# A nanobody against a DUF2793 domain-containing protein

## The starting design and its footprint

The starting design was a nanobody that sat across a helix, a loop and a stretch of strand on its target, a DUF2793 domain-containing protein from a Rhodospirillales bacterium. All structures and binding effects described here were predicted by computation, and none was measured in a laboratory.

Target sequence: MRPVRERPLFPHIVPETPRGLLDFAGSLVRQLVEVLSEMAYRLNRTLPKDGSEAMGHPLPLATFTVATRPPAADWAGGVIYVSDASTGAKFQGSDGSAWVNLG

Starting nanobody sequence: QVQLQESGGGLVQAGGSLRLSCAASGTFSSINYMGWYRQAPGKERELVAGITGDGRIYYADSVKGRFTISRDNAKNTVYLQMNSLKPEDTAVYYCAVDVVGAESSDYFYEYWGQGTQVTVSS

The two are predicted to dock like this:
Amino acid sequence: MRPVRERPLFPHIVPETPRGLLDFAGSLVRQLVEVLSEMAYRLNRTLPKDGSEAMGHPLPLATFTVATRPPAADWAGGVIYVSDASTGAKFQGSDGSAWVNLG
Amino acid sequence: QVQLQESGGGLVQAGGSLRLSCAASGTFSSINYMGWYRQAPGKERELVAGITGDGRIYYADSVKGRFTISRDNAKNTVYLQMNSLKPEDTAVYYCAVDVVGAESSDYFYEYWGQGTQVTVSS
């Protein structure tokens, strides 16, 4: 999935001529449509909060090794897959202090 | 509850060697993983080498063939033998360990050393 643009591509200098202002406005509208279209695309790939739609796929988790696992303190409540963990301990959840085996 | 003691850093000429060590002490059931990470000024911290409790070993491509990680299980100590050092190996090297908690085998805790400077001069 492509990341949302971090910075808008809006011009920083406002044109002083009538034609320049028209072109400036057109550029703003195009950029706005692009941002909104990307946002709509991303939203259409999420599940509704009201539970009106079921997942059609397994929930993919972020995958790490023990060596690359993020700090538990930064990810309280997060769930990950640790590919090189022992059998039966590959799915782990953070409680804010530790990564905890979930089965 | 877990303390890491790092040693072995310093200044060395290109082509030289250093050996880093990191000893873990404190309260834990076992050590699940020990590894070395480095961070050069203005760069993100990166994994250099790691060794799991069952002996699996990882190396970054940039150090493979030059660095060797090893572990003394009796002393809870990990070593990084760094040979053929290059100026681009200059960084602060951090030891990190992942331990299994003393009170429950389902809990994994990560601890980091304070770092040791390695400087490779041309």

Residues are numbered sequentially along each chain, not by an antibody numbering scheme.

The target's helical Val66 and Ala67 lay against the nanobody's Tyr33 in CDR1. From the framework, Leu47 also rested on Ala67, and Tyr37 hydrogen-bonded to that alanine's backbone. In CDR2, Arg56 and Tyr58 held the target's loop residue Asp84. In CDR3, Asp98 leaned on the target's Val66 and formed a salt bridge with its Arg69, while nanobody residues 106 to 109 ran alongside the target from Ser97 to Asn101.

Each step edited the nanobody and was compared with the parent sequence, meaning the best design up to that point.

## CDR3 along the strand and CDR2 beside Asp84

Step 1 changed phenylalanine 108 to arginine, for a predicted loss. In CDR3, Phe108 had rested against the target's Gln92 and shared a backbone hydrogen bond with its Trp99. The variant could not be placed reliably on the target. Arginine has the same backbone groups, so the side chain was the likely problem: a flexible cation replaced a flat hydrophobic ring near the target's positively charged Arg69. The starting design remained the parent sequence.

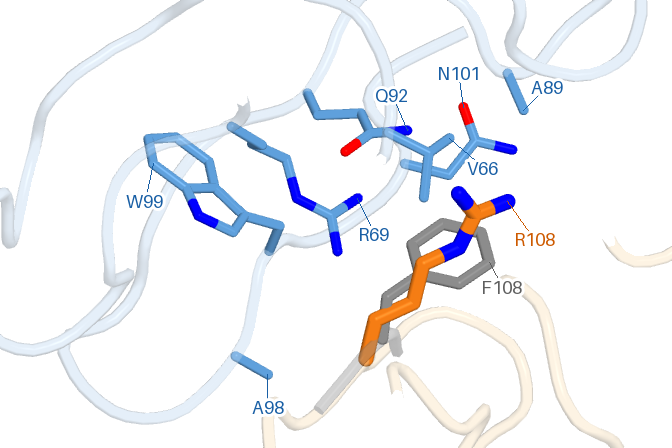
Phenylalanine 108 to arginine, overlaid on the parent pose near the target's Arg69, Gln92 and Trp99, with the old side chain gray, the new one orange and target residues blue. Dashes in these pictures mark polar contacts in a single prediction; the text follows the consensus of the predictions, so the two can differ.

Step 2 combined arginine 56 to tyrosine with tyrosine 107 to lysine, and the result was expected to be a weaker binder. Arg56 had lain against the target's Asp84 and hydrogen-bonded to its backbone, while Tyr107 had covered the target's Ala98 and Val100. No dependable binding arrangement emerged. Removing a positive charge beside an aspartate could have been costly, as could adding one over nonpolar side chains. Neither edit was kept.

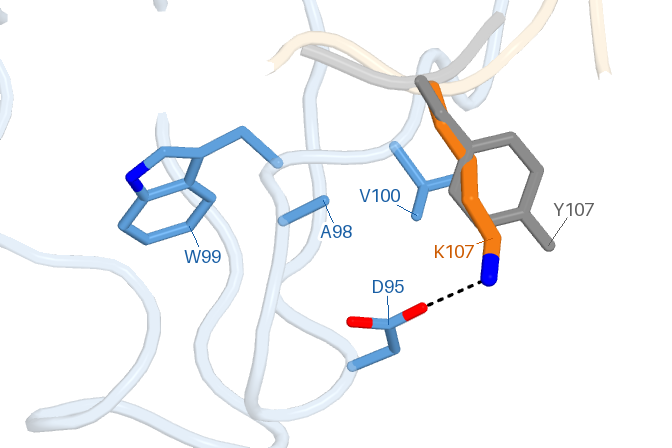
Tyrosine 107 to lysine, with the target's Asp95, Ala98, Trp99 and Val100.

In step 3, threonine 52 to phenylalanine was predicted to be beneficial. Thr52, in CDR2, had made no consistent contact, whereas the new ring reached both Val66 and Asp84 of the target. It probably filled unused space between the helix and the loop. The design improved even though Tyr58 lost its hydrogen bond to the target's Asp84 and Phe108 lost contact with the target's Gln92. This variant became the parent sequence.

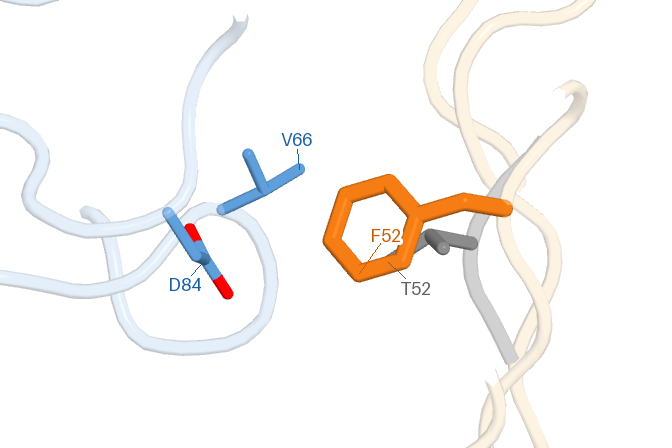
Threonine 52 to phenylalanine, with the target's Val66 and Asp84.

Step 4 paired phenylalanine 52 to tryptophan with phenylalanine 108 to glutamine, and gave a large predicted loss. The parent's ring against the target's Val66 and Asp84 became bulkier, and the residue bonded to the backbone of the target's Trp99 became polar. The model no longer settled on a complex. Crowding at 52 and lost hydrophobic surface at 108 were both plausible causes, and the pair was dropped.

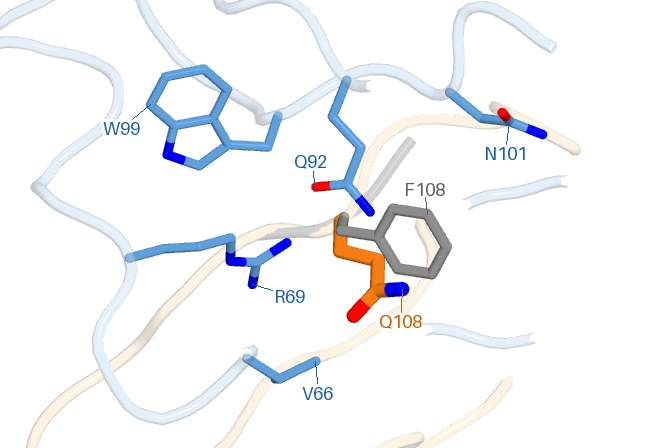
Phenylalanine 108 to glutamine, overlaid on the parent pose near the target's Arg69, Gln92 and Trp99.

## The CDR3 aspartates and their neighbors

The edit in step 5, aspartate 106 to arginine, was predicted to be neutral. Asp106 had lain against the target's Asn101, with a backbone-to-backbone hydrogen bond and further hydrogen bonding to that residue. Arg106 preserved the contact and the backbone pairing, and also bonded to the asparagine's backbone. Tolerance of a charge reversal suggested that the main chain mattered more here than the sign of the charge. The parent sequence kept its aspartate.

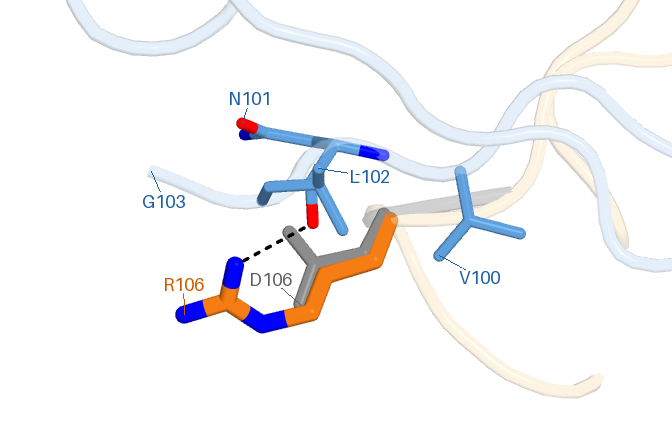
Aspartate 106 to arginine, with the target's Val100, Asn101, Leu102 and Gly103.

Step 6, aspartate 98 to arginine, was predicted to destabilize the complex severely. The nanobody's Asp98 had touched the target's Val66 and formed the salt bridge with its Arg69, and the variant had no trustworthy placement. The edit would have exchanged an attractive charge pair for two neighboring cations, with added bulk beside the helix. Unlike the aspartate at 106, this one had an oppositely charged partner, which probably explained the different outcomes. It was retained.

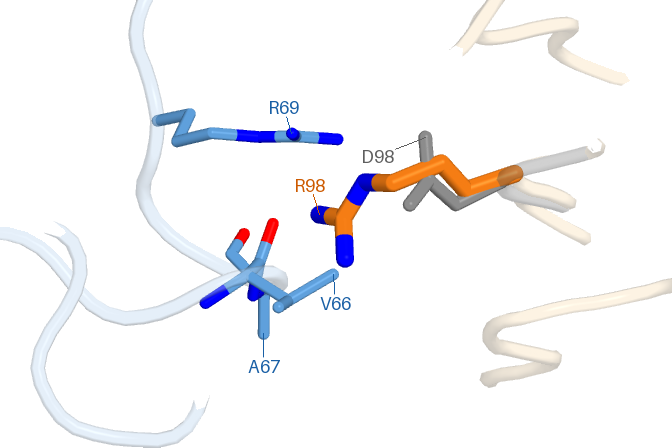
Aspartate 98 to arginine, overlaid on the parent pose with the target's Val66, Ala67 and Arg69.

Step 7 introduced phenylalanine 52 to arginine and aspartate 106 to histidine, together predicted to be highly damaging. Neither the ring's contacts with the target's Val66 and Asp84 nor the bonds from 106 to the target's Asn101 could be followed, because the docking became uncertain. An arginine near Asp84 might look attractive, but it would replace the ring's nonpolar cover for Val66. Histidine's share of the loss was unknown, and both edits were discarded.

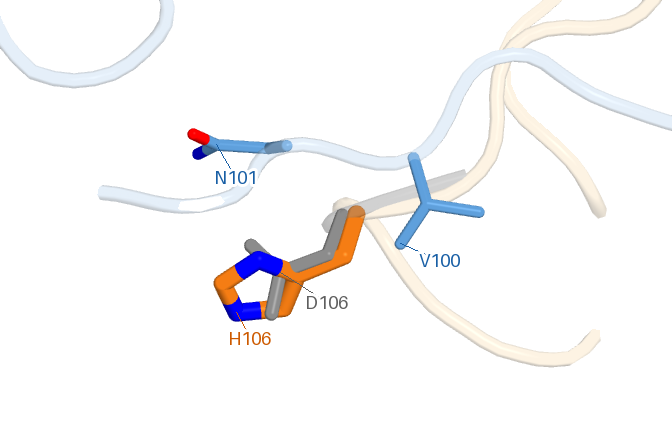
Aspartate 106 to histidine, with the target's Val100 and Asn101.

## Aromatic contacts with the helix, loop and strand

Step 8 made the edits tyrosine 33 to threonine and tyrosine 109 to valine, yielding what was expected to be a much weaker binder. Tyr33 had covered the target's Val66 and Ala67, and Tyr109 its Ser97 and Ala98. The variant found no clear seat. Short, branched side chains probably could not reach these small target residues as the rings had, though the two edits could not be judged separately. Both tyrosines stayed.

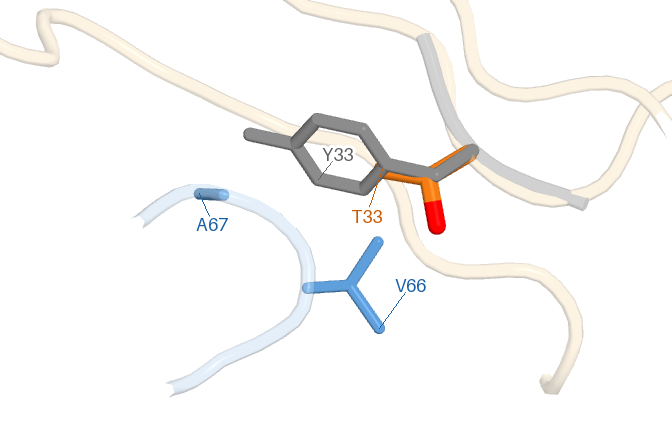
Tyrosine 33 to threonine, overlaid on the parent pose with the target's Val66 and Ala67.

In step 9, aspartate 106 to arginine came with tyrosine 109 to glutamine, and the predicted loss was large. The parent had met the target's Asn101 through 106 and its Ser97 and Ala98 through 109, but the variant's position was unresolved. Since Arg106 alone had been tolerated, suspicion fell mainly on Gln109, whose flexible polar side chain offers less surface than a ring. The parent sequence was unchanged.

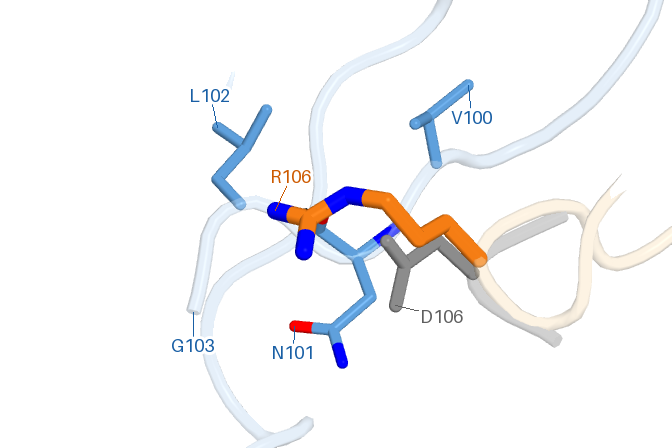
Aspartate 106 to arginine, shown beside target residues Val100 to Gly103.

Phenylalanine 52 to valine, in step 10, was predicted to be deleterious. Where the ring had met the target's Val66 and Asp84, valine only grazed Asp84. Arg56 settled back against that aspartate and Phe108 regained the target's Gln92, without making up the difference. Valine is close in size to the original threonine, so the result suggested that position 52 needed reach as well as hydrophobicity. Phe52 was kept.

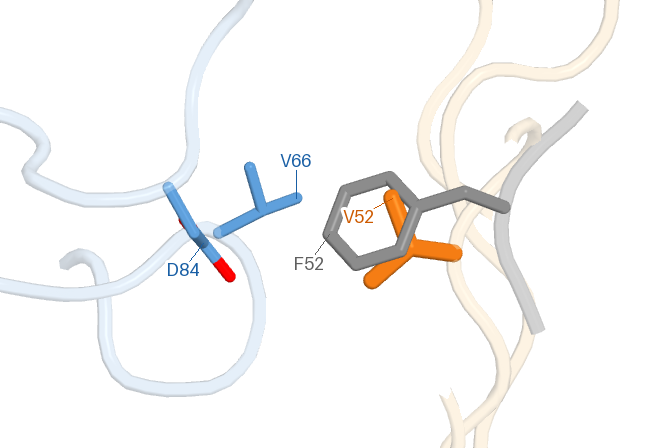
Phenylalanine 52 to valine, with the target's Val66 and Asp84.

Step 11 joined arginine 56 to lysine with phenylalanine 108 to leucine, and was predicted to be strongly deleterious. The parent's hydrogen bonds from these positions, to the backbones of the target's Asp84 and Trp99, could not be confirmed without a well-defined complex. The edits preserved positive charge and hydrophobicity respectively, so the shape of at least one original side chain seemed to matter. Neither edit went forward.

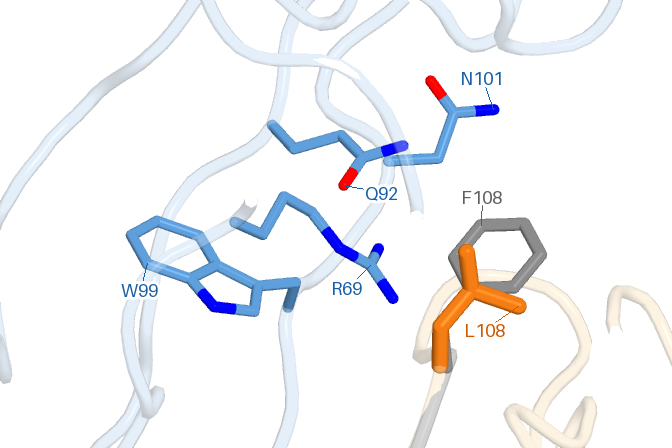
Phenylalanine 108 to leucine, overlaid on the parent pose with the target's Arg69, Gln92, Trp99 and Asn101.

Step 12 tested tyrosine 33 to tryptophan with phenylalanine 108 to glycine, and was predicted to destabilize the complex greatly. The ring over the target's Val66 and Ala67 grew, while the residue paired with the target's Trp99 lost its side chain. No convincing arrangement remained. Glycine may have loosened the CDR3 backbone needed for that pairing, although this step could not isolate it. The variant was set aside.

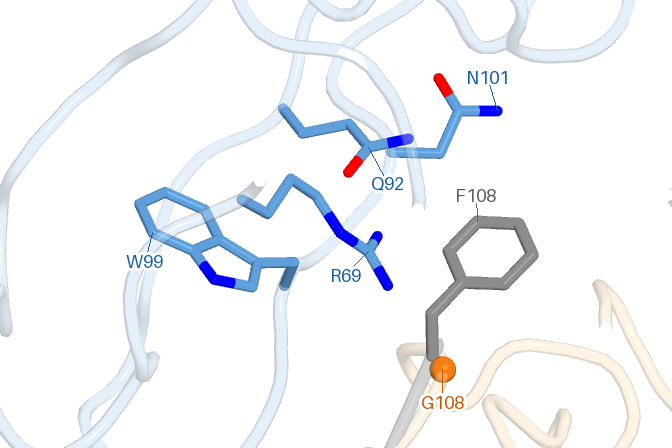
Phenylalanine 108 to glycine, overlaid on the parent pose with the target's Arg69, Gln92, Trp99 and Asn101.

A large predicted loss followed tyrosine 33 to phenylalanine and phenylalanine 108 to aspartate in step 13. The ring at the target's Val66 and Ala67 lost only its hydroxyl, while the partner of the target's Trp99 became small and acidic. The nanobody's placement was again unreliable. Having the target's Arg69 nearby was evidently not enough to make this combination favorable, and the parent sequence stood.

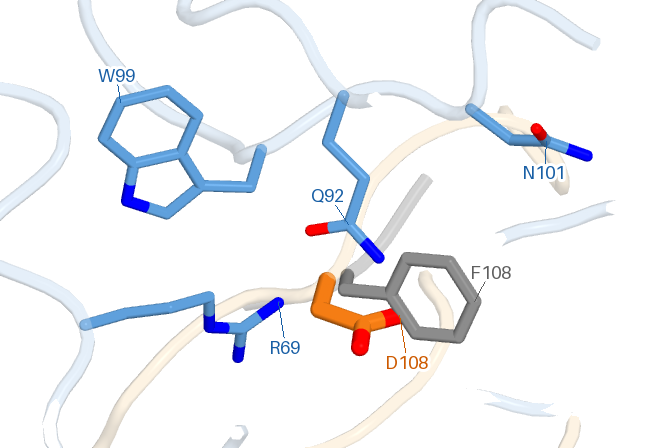
Phenylalanine 108 to aspartate, overlaid on the parent pose with the target's Arg69, Gln92, Trp99 and Asn101.

Step 14 coupled tyrosine 33 to phenylalanine with aspartate 106 to tyrosine, and the variant was expected to be a far weaker binder. Its placement was too uncertain to show whether the contacts with the target's Val66, Ala67 and Asn101 survived. Tyr33 had shown no hydrogen bond to the target, so the contacts gave no reason for its hydroxyl to matter. A ring at 106 might have disturbed the backbone pairing, but the cause remained open. Both edits were dropped.

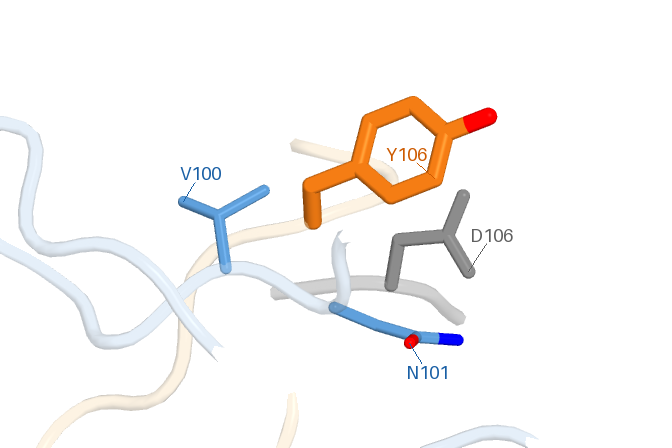
Aspartate 106 to tyrosine, overlaid on the parent pose with the target's Val100 and Asn101.

## Positions around Asp84, Asn101 and Val66

Step 15 brought together tyrosine 58 to asparagine and aspartate 106 to arginine, for a predicted gain. Tyr58 had lacked a stable contact since Phe52 arrived, and Asn58 lightly brushed the target's Asp84. Arg106 kept the backbone pairing with the target's Asn101 and bonded to its backbone, though it lay less closely against it. Phe108 again met the target's Gln92. Because Arg106 alone had been neutral, the benefit probably came from Asn58 or from the combination, perhaps through easing crowding near Phe52. Both edits entered the parent sequence.

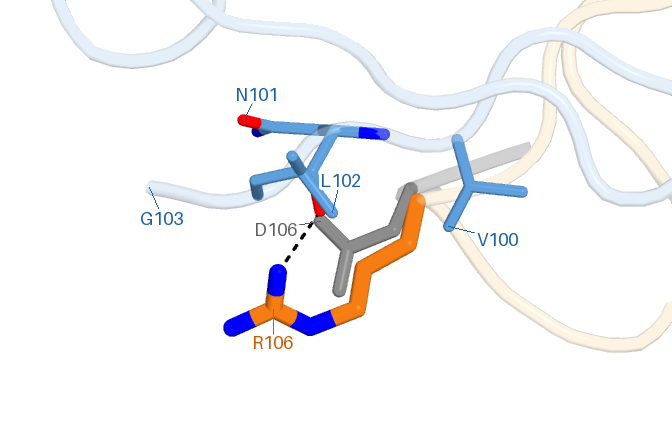
Aspartate 106 to arginine, next to the target's Val100, Asn101, Leu102 and Gly103.

In step 16, tyrosine 33 to tryptophan with glutamate 110 to methionine was predicted to be advantageous. Trp33 met the target's Val66 and Ala67, as tyrosine had, but with a broader ring. In CDR3, Glu110 had only skimmed the target's Arg69, and Met110 made light contact with both Arg69 and Val66. Phe108 lost the target's Gln92 again. More nonpolar cover around Val66 could explain the gain, although neither edit was tested alone. The result also pointed to Gly108 as the likelier liability in step 12. Both edits were carried forward.

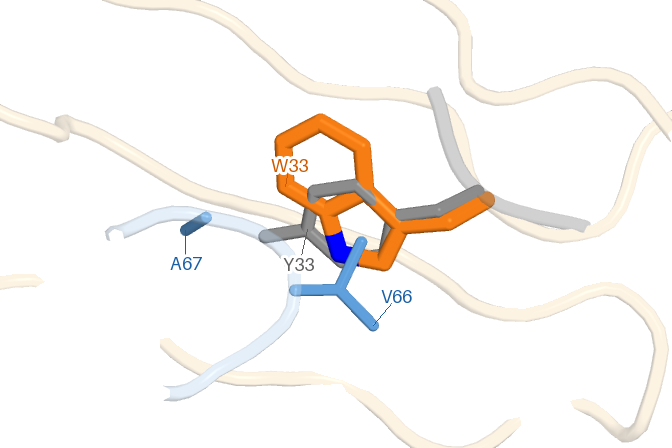
Tyrosine 33 to tryptophan, with the target's Val66 and Ala67.

## The resulting design

The step 16 variant was the best overall, with a confidently modeled interface and a large predicted gain over the start. It carried Trp33, Phe52, Asn58, Arg106 and Met110.

Final nanobody sequence: QVQLQESGGGLVQAGGSLRLSCAASGTFSSINWMGWYRQAPGKERELVAGIFGDGRINYADSVKGRFTISRDNAKNTVYLQMNSLKPEDTAVYYCAVDVVGAESSRYFYMYWGQGTQVTVSS

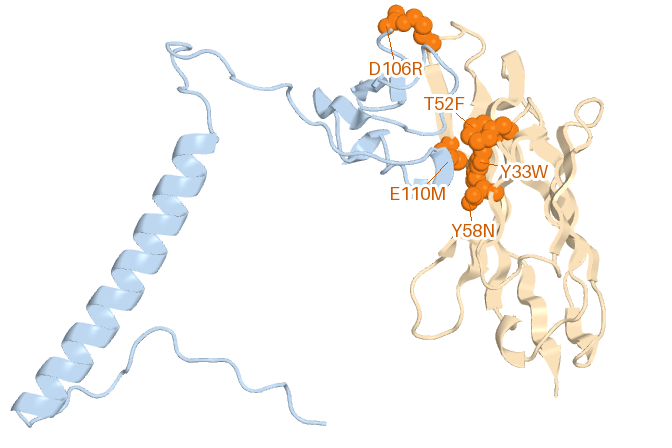
The whole final complex, with the target pale blue, the nanobody pale orange and side chains that differ from the start shown as orange spheres.

## What the target wants from a binder

The predictions favored broad nonpolar cover over the target's Val66 and Ala67: a large aromatic at nanobody position 33, and phenylalanine at 52 reaching across to the target's Asp84. Methionine at 110 fitted this pattern. The framework's Tyr37 and Leu47 supported the same patch but were never varied. Among the polar contacts, the predictions favored Asp98 opposite the target's Arg69, and the best design kept Arg56 at the backbone of the target's Asp84, with a small asparagine at 58.

Along the strand, they favored backbone pairing from 106 and 108 to the target's Asn101 and Trp99, together with the aromatic run of Tyr107, Phe108 and Tyr109. Position 106 accepted aspartate or arginine. Every variant that replaced Phe108 fared worse, although its contact with the target's Gln92 appeared dispensable.

The clearest things to avoid, on these predictions, were arginine at 98 or 108 and a short side chain at 52. Replacing Arg56 or the tyrosines at 107 and 109 also looked risky, though that evidence came only from paired edits.